Engineer: The target is a bacterial DUF4180 domain-containing protein, and the site is a mostly helical patch of its surface. The binder is a nanobody, numbered sequentially rather than by an antibody scheme.

Target: MTDGTDTTGGTAGTDRAEHIGGTTVLFCAAEGPLIRGTQDALDVIGAASGAGAAWAAVPAGRLHEDFFRLRTGVAGEVTQKFAQYGVGLAVVGDIGAHTATGTALRDLVREGNRGSALWFVADPDELRARLSPATGDRARP

Starting nanobody: QLQLVESGGGLVQAGGSMRLSCAASRNIADMMVGWHRQAPGKQRELVAKIFTEYPYYADSVKGRFTISRDNTKNTVYLQMNSLKVEDTAVYYCAAFDAPLNIMYWGQGTQVTVSS

The two are predicted to dock like this:
Amino acid sequence: MTDGTDTTGGTAGTDRAEHIGGTTVLFCAAEGPLIRGTQDALDVIGAASGAGAAWAAVPAGRLHEDFFRLRTGVAGEVTQKFAQYGVGLAVVGDIGAHTATGTALRDLVREGNRGSALWFVADPDELRARLSPATGDRARP
Amino acid sequence: QLQLVESGGGLVQAGGSMRLSCAASRNIADMMVGWHRQAPGKQRELVAKIFTEYPYYADSVKGRFTISRDNTKNTVYLQMNSLKVEDTAVYYCAAFDAPLNIMYWGQGTQVTVSS
């Protein structure tokens, strides 16, 4: 009754921490202030710090549309703060409407997803898969 | 460029309470601040930290210790309740300036918990 029932852009409720593959992830609520600059990023980073999380999973709808328009500088400003504080940023959800409009965002998504600090994933399960221990330990013989 | 000065340490009986204070020489509101401790013969360990309004606690102190800050006084506090002999250590105030990637440390204050 008090959980998951209202929202206009995702799940109702509060941020939720989850331990995945030796890492703690803060899953941010779908409702909340839009993230459009340094101050908004620091609030999320603070919440992650308080949860002992190395990652914040942020629904795409929590990011202001200017984040996805790279010429605005918002993505650079936000991601730099996450990097400075050592918190990974996972943008969760469908961003196809944004990637259809230019190669710069598609390049950022490709390069981010090849790295270890900024990921764009379709849903929480893709994030969980990226953070789970590799099965390669069993296959090493 | 930043000085941190701890106070409030001393001797306390097990089960007792103590409050540590850390005064900063300038504004630390945008820093990640906290307390670490080092017991004899052990490595320094994080006790608690706070960034913006969000505290974090080591499992060994969760529920017994409370970190807070007063940004108008540039001061960080550690309230320690239900103290145990195992809490005996030198307690250090620390502040991390993430943009500059600089960690500042105080000189430490001794906390001794007697049985």
């Amino acid at each position: 009754m008090t959980d998951g029932t209202d929202t206009t852009g995702g799940t109702a409720g509060t941020d939720r921490a989850e331990h995945i593959g030796g890492t703690t992830v803060l899953f941010c609520a779908a409702e909340g202030p839009l993230i459009r600059g340094t101050q908004d990023a620091l609030d999320v980073i603070g919440a992650a710090s308080g949860a002992g999380a190395a990652w914040a999973a942020v629904p795409a709808g929590r990011l202001h549309e200017d984040f996805f328009r790279l010429r605005t500088g918002v993505a650079g400003e936000v991601t730099q703060k996450f990097a400075q504080y050592g918190v990974g940023l996972a943008v969760v959800g469908d961003i196809g409407a944004h990637t259809a409009t230019g190669t710069a965002l598609r390049d950022l998504v490709r390069e981010g997803n090849r790295g270890s600090a900024l990921w764009f994933v379709a849903d929480p399960d893709e994030l969980r898969a990226r953070l789970s221990p590799a099965t390669g330990d069993r296959a090493r013989p | 460029q930043l000085q941190l000065v701890e106070s409030g340490g001393g001797l306390v009986q097990a089960g007792g309470s103590m409050r540590l204070s850390c005064a900063a020489s300038r504004n630390i509101a945008d820093m990640m601040v906290g307390w670490h401790r080092q017991a004899p013969g052990k490595q320094r360990e994080l006790v608690a930290k706070i960034f913006t309004e969000y505290p974090y606690y080591a499992d060994s102190v969760k529920g017994r210790f409370t970190i807070s800050r007063d940004n108008t006084k540039n001061t960080v506090y550690l309230q320690m309740n239900s103290l145990k002999v195992e809490d005996t250590a030198v307690y250090y105030c620390a502040a991390f300036d993430a943009p500059l990637n600089i960690m500042y440390w105080g000189q430490g204050t001794q906390v001794t918990v007697s049985s």

Analyst: The site spans target residues from Q39 to G52, plus K81, Q84 and Y85. Plausible as they may seem, all the structures and binding effects here are computed, not measured. Each candidate is made from and compared with the incumbent, the best design so far.

Engineer: What happens with Y to D at binder position 54?

Analyst: Y54, in CDR2, hydrogen-bonds to target D43 and rests against G46 and A47. The candidate ranks far lower, with no reliable pose. Aspartate probably gives up the ring's packing while bringing negative charge near D43.

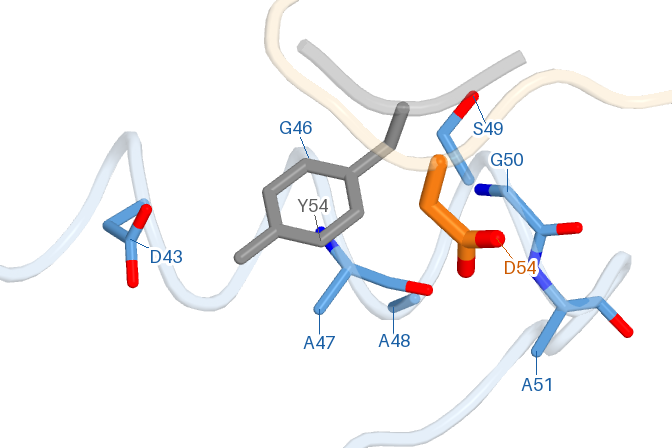
Y to D at position 54, overlaid on the incumbent's pose, with the old side chain gray, the new one orange, and target residues including D43, G46 and A47 blue. In every panel, a dashed line is a polar contact in that particular model; the text counts only contacts that most of the models share.

Engineer: And E to R at position 53?

Analyst: E53, also in CDR2, sits near the like-charged target D43. The edit is predicted to boost binding greatly, and this candidate becomes the incumbent. R53 forms a salt bridge with D43, apparently turning repulsion into attraction.

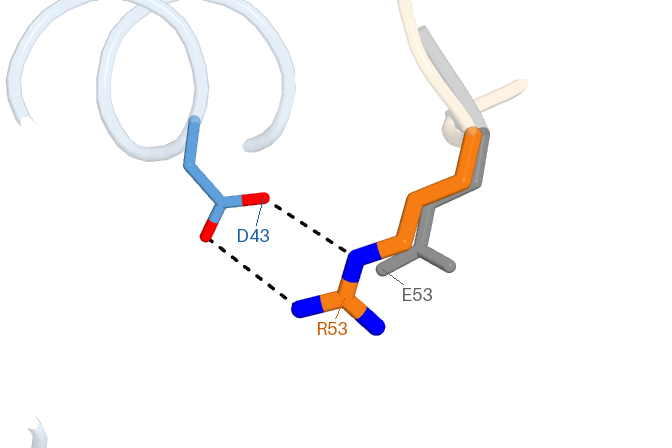
E to R at position 53, with target D43.

Engineer: What about A to N at position 98?

Analyst: A98, in CDR3, lies against target Y85. The predicted effect is strongly negative. No dependable pose emerges, perhaps because a larger, polar side chain fits poorly against that ring.

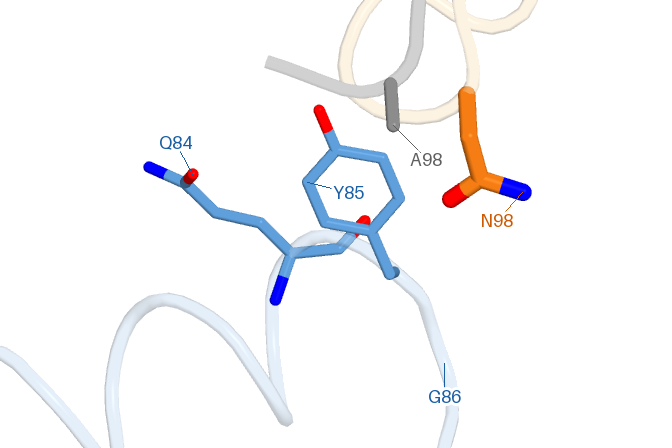
A to N at position 98, with target Q84, Y85 and G86.

Engineer: And A to I at position 98?

Analyst: Replacing the same alanine beside target Y85 ranks far lower, again without a trustworthy pose. Isoleucine is nonpolar, so size looks a likelier problem than polarity alone.

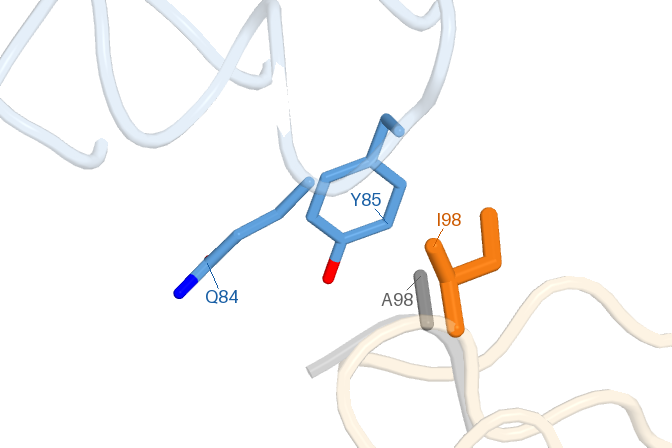
A to I at position 98, with target Q84 and Y85.

Engineer: How does Y to H at position 54 fare?

Analyst: In the incumbent, Y54 contacts target D43, G46 and A47 and hydrogen-bonds to D43. The modelled interaction gets much weaker. Histidine keeps G46 and A47 but loses both links to D43, which its shorter side chain presumably cannot reach.

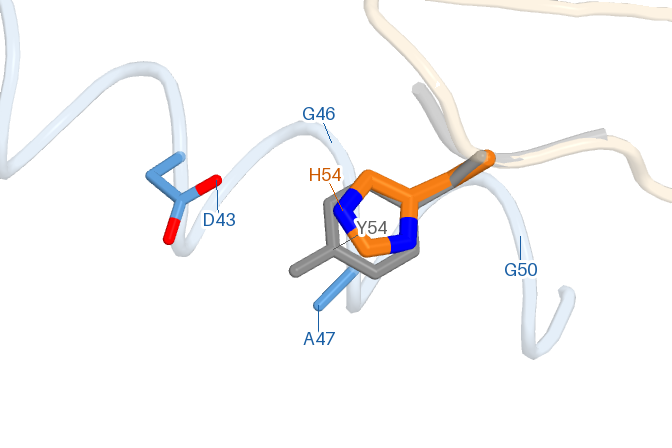
Y to H at position 54, with target D43, G46, A47 and G50.

Engineer: And Y to L at position 54?

Analyst: This removes the same ring from target D43, G46 and A47. It is predicted to impair binding severely, and the pose becomes uncertain. Leucine has neither a flat ring nor a hydroxyl, so hydrophobicity alone seems insufficient.

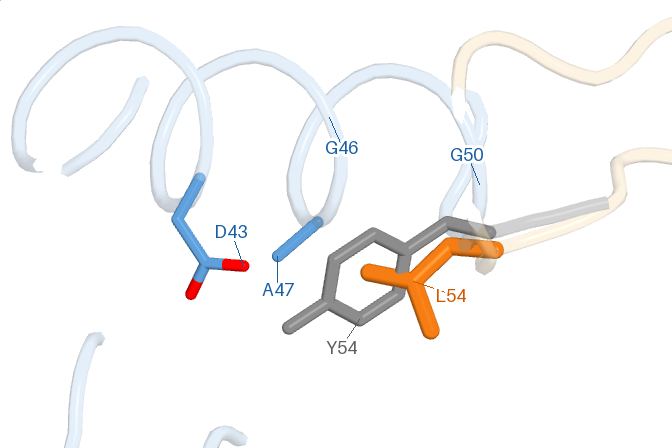
Y to L at position 54, overlaid on the incumbent's pose, with target D43, G46, A47 and G50.

Engineer: What does M to E at position 31 do?

Analyst: M31, in CDR1, has no consistent contact with the target. The candidate ranks lower. Glutamate has none either, so the contacts leave this unexplained.

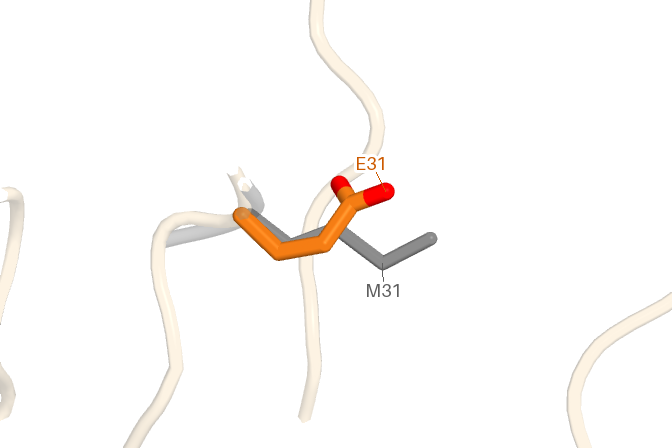
M to E at position 31, with no target residue close enough to draw.

Engineer: And K to G at position 49?

Analyst: The binder's K49, in CDR2, only grazes target S49. The edit is predicted to diminish binding sharply, leaving no reliable pose. So slight a contact hardly explains that, though glycine's flexibility might unsettle CDR2.

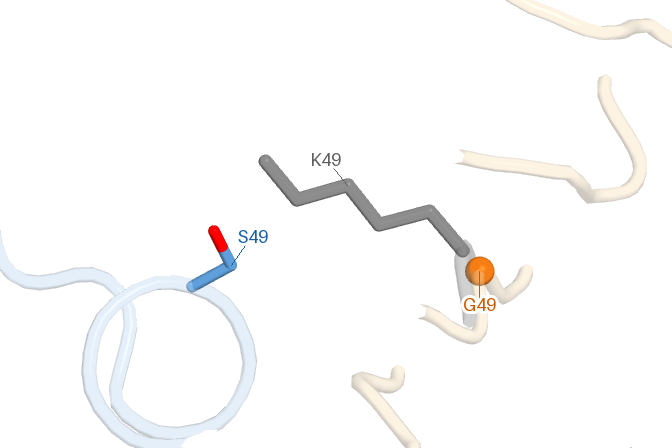
K to G at binder position 49, with target S49.

Engineer: What about R to E at position 53 together with I to K at position 102?

Analyst: R53 pairs with target D43, while I102, in CDR3, has no stable target contact. The pair ranks far lower. Neither new residue holds a contact, and the binder's Y54 loses its hydrogen bond and packing with D43. The earlier single edit at 53 points to the charge reversal, but a contribution from K102 cannot be excluded.

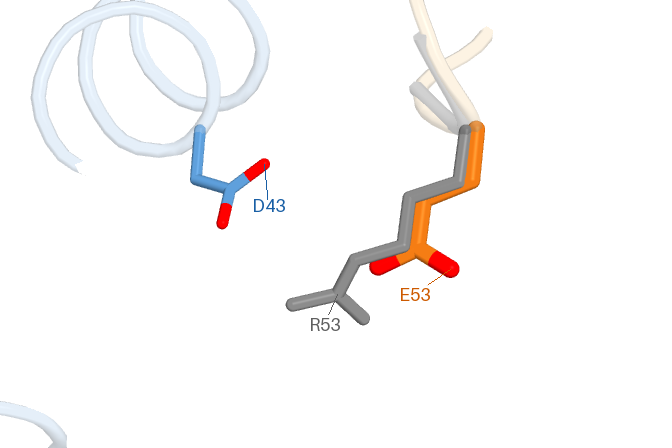
R to E at position 53, with target D43.

Engineer: How about Y to T at position 56?

Analyst: Y56, in CDR2, covers target G50, A51 and G52. The predicted effect is strongly negative. Threonine only brushes G50, and the binder's F51 loses target L42, although its D30 gains a backbone hydrogen bond to target Y85. A stretch of such small residues probably needs a broad ring to cover it.

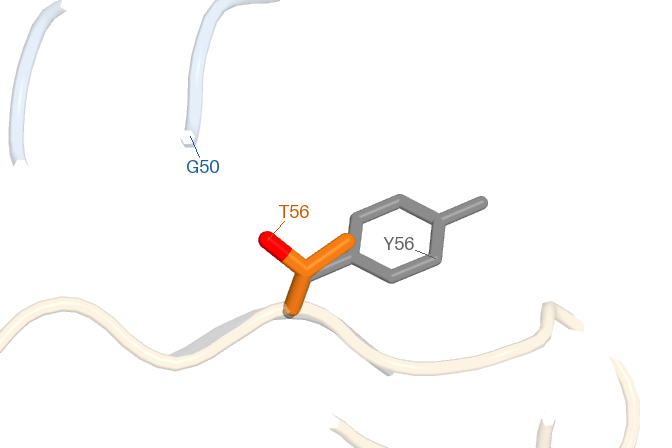
Y to T at position 56, with the old binder overlaid on the new pose and target G50 drawn.

Engineer: And A to R at position 98?

Analyst: This is the alanine against target Y85. The modelled interaction gets far weaker, with no settled pose. Amide, branched and charged replacements all behave alike, suggesting there is little spare room.

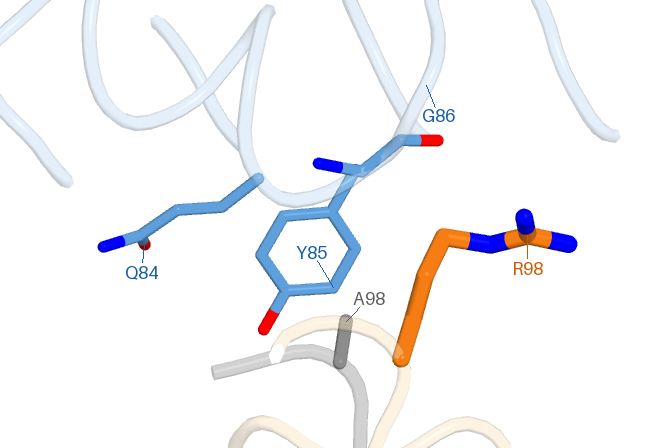
A to R at position 98, with target Q84, Y85 and G86.

Engineer: What comes of F to W at position 51?

Analyst: F51, in CDR2, nestles among target L42, I45, G46 and Y85. The candidate ranks far lower and cannot be placed with confidence. Tryptophan's double ring is probably too large for this hydrophobic spot.

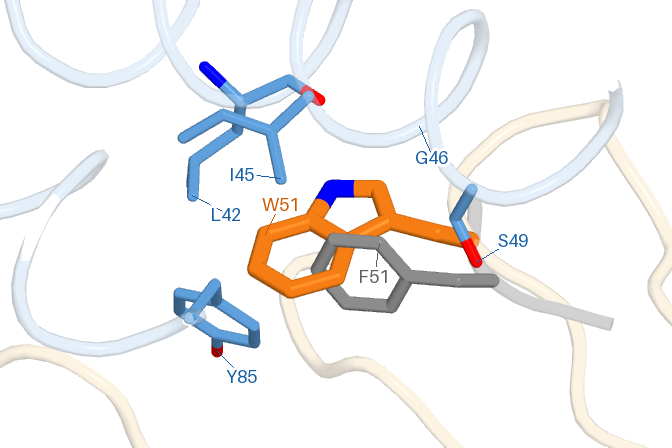
F to W at position 51, with target L42, I45, G46, S49 and Y85.

Engineer: And Y to D at position 56?

Analyst: This replaces the ring lying over target G50, A51 and G52. It is predicted to impair binding greatly, and no credible pose remains. Like threonine, aspartate is likely too short to cover that surface, and burying its charge would be costly.

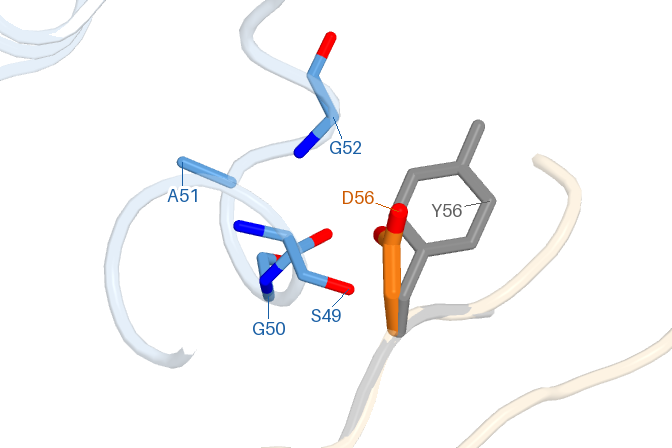
Y to D at position 56, overlaid on the incumbent's pose, with target S49, G50, A51 and G52.

Engineer: What about T to V at position 52 with P to D at position 99?

Analyst: T52, in CDR2, leans on target L42, and P99, in CDR3, skims target K81, Q84 and Y85. Together the edits are predicted to improve binding, and both enter the incumbent. V52 keeps the L42 contact, D99 forms a salt bridge with K81, and the binder's F96 now meets Y85. The charge pair and a more hydrophobic neighbor for L42 could each help, but neither edit is assessed alone.

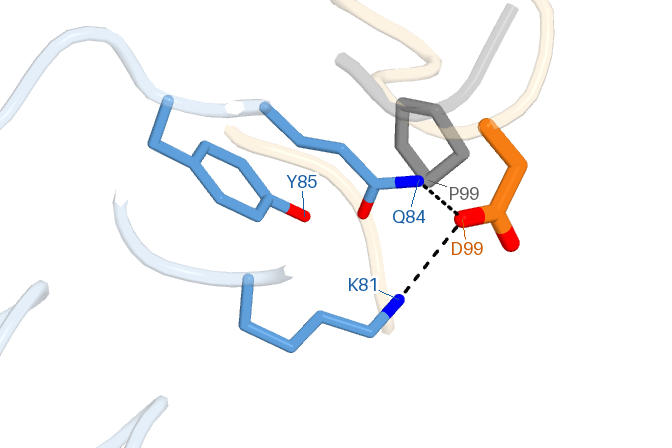
P to D at position 99, with target K81, Q84 and Y85.

Engineer: How does F to L at position 51 fare?

Analyst: F51 still contacts target L42, I45, G46 and Y85. The candidate ranks higher and becomes the incumbent. Leucine touches the same residues, so the contacts alone don't explain the gain. Taken with tryptophan's result, it suggests that a smaller hydrophobic side chain fits more comfortably.

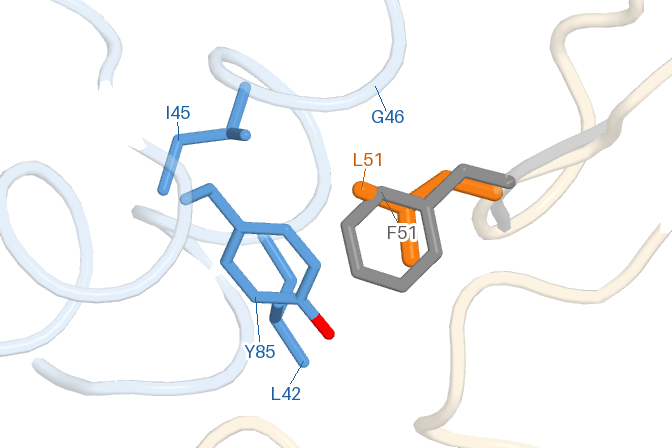
F to L at position 51, with target L42, I45, G46 and Y85.

Engineer: And P to L at position 55?

Analyst: P55, in CDR2, makes only glancing contact with target G50. The modelled interaction gets much weaker. Leucine finds no lasting contact, the binder's Y54 loses its hydrogen bond to target D43, and its Y56 loses target G52. Proline's rigid backbone may hold both tyrosines in position.

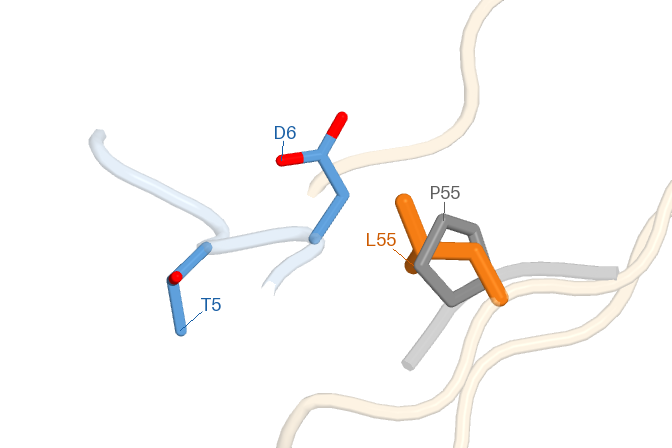
P to L at position 55, with the old binder overlaid on the new pose and target T5 and D6 drawn.

Engineer: What about M to I at position 32 plus L to E at position 100?

Analyst: M32, in CDR1, rests on target Y85, while L100, in CDR3, has no regular target contact. The predicted effect is negative. I32 still meets Y85, and E100 finds no steady partner. The binder's L51 gains target S49, but its F96 loses Y85. Disturbed packing around that tyrosine may be responsible, though neither edit can be singled out.

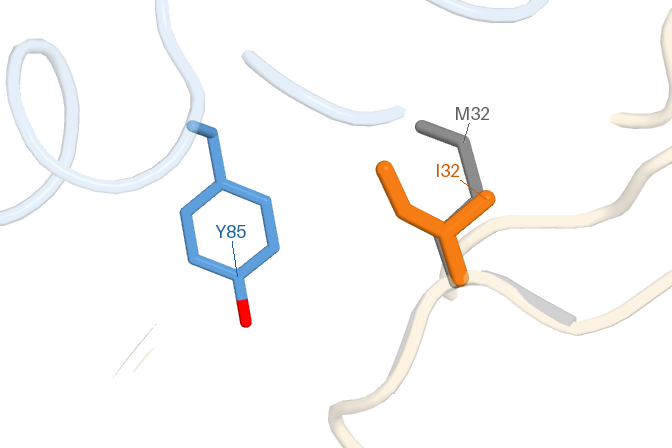
M to I at position 32, with the old binder overlaid on the new pose and target Y85 drawn.

Engineer: And D to N at position 30 with N to D at position 101?

Analyst: D30, in CDR1, hydrogen-bonds to target Q39, touches L42 and makes a backbone hydrogen bond to Y85. N101, in CDR3, has no persistent target contact. Predicted binding is essentially unchanged, so the incumbent stays. N30 keeps all those contacts and D101 adds none, suggesting that the contacts at 30 don't require a charge.

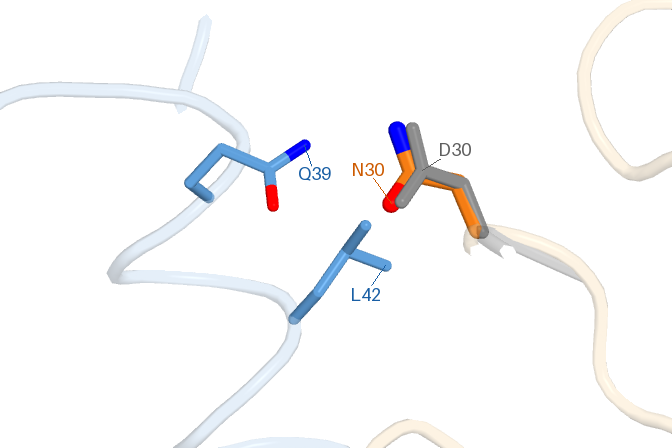
D to N at position 30, with target Q39 and L42.

Engineer: Which design ranks highest overall?

Analyst: The one carrying F to L at position 51, T to V at position 52, E to R at position 53 and P to D at position 99. It ranks far higher than the start, and its interface is predicted with confidence.

Its sequence: QLQLVESGGGLVQAGGSMRLSCAASRNIADMMVGWHRQAPGKQRELVAKILVRYPYYADSVKGRFTISRDNTKNTVYLQMNSLKVEDTAVYYCAAFDADLNIMYWGQGTQVTVSS

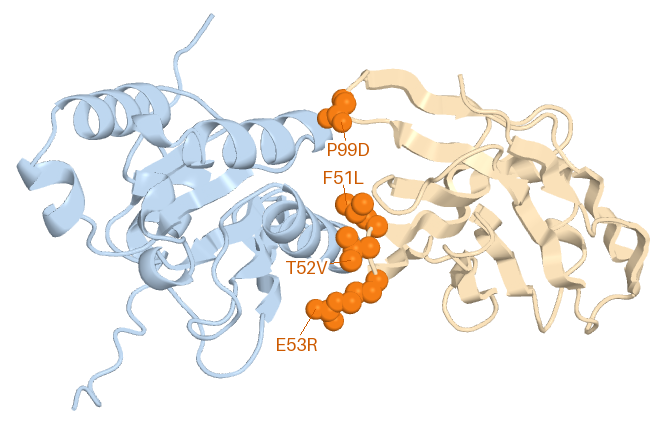
The whole final complex, with the target pale blue, the binder pale orange and the side chains that differ from the start as orange spheres.

Engineer: So what does this target want from a binder?

Analyst: In CDR2, the predictions favor a moderately sized hydrophobic residue at 51 against target L42, I45, G46 and Y85, with leucine ahead of phenylalanine. They favor arginine at 53 and tyrosine at 54 to engage target D43, proline at 55, and tyrosine at 56 over target G50 and G52.

Around target Y85, they favor a small alanine at binder position 98, alongside M32 and F96. Valine at 52 and aspartate at 99 are favored as a pair, and in the final model D99 both bridges to target K81 and hydrogen-bonds to Q84. Either aspartate or asparagine at 30 reaches target Q39.

The predictions argue against acidic residues near target D43, extra bulk at binder positions 51 or 98, and smaller replacements for the tyrosines at 54 and 56. They also favor keeping the binder's M31, K49 and P55, even though these make little or no contact with the target.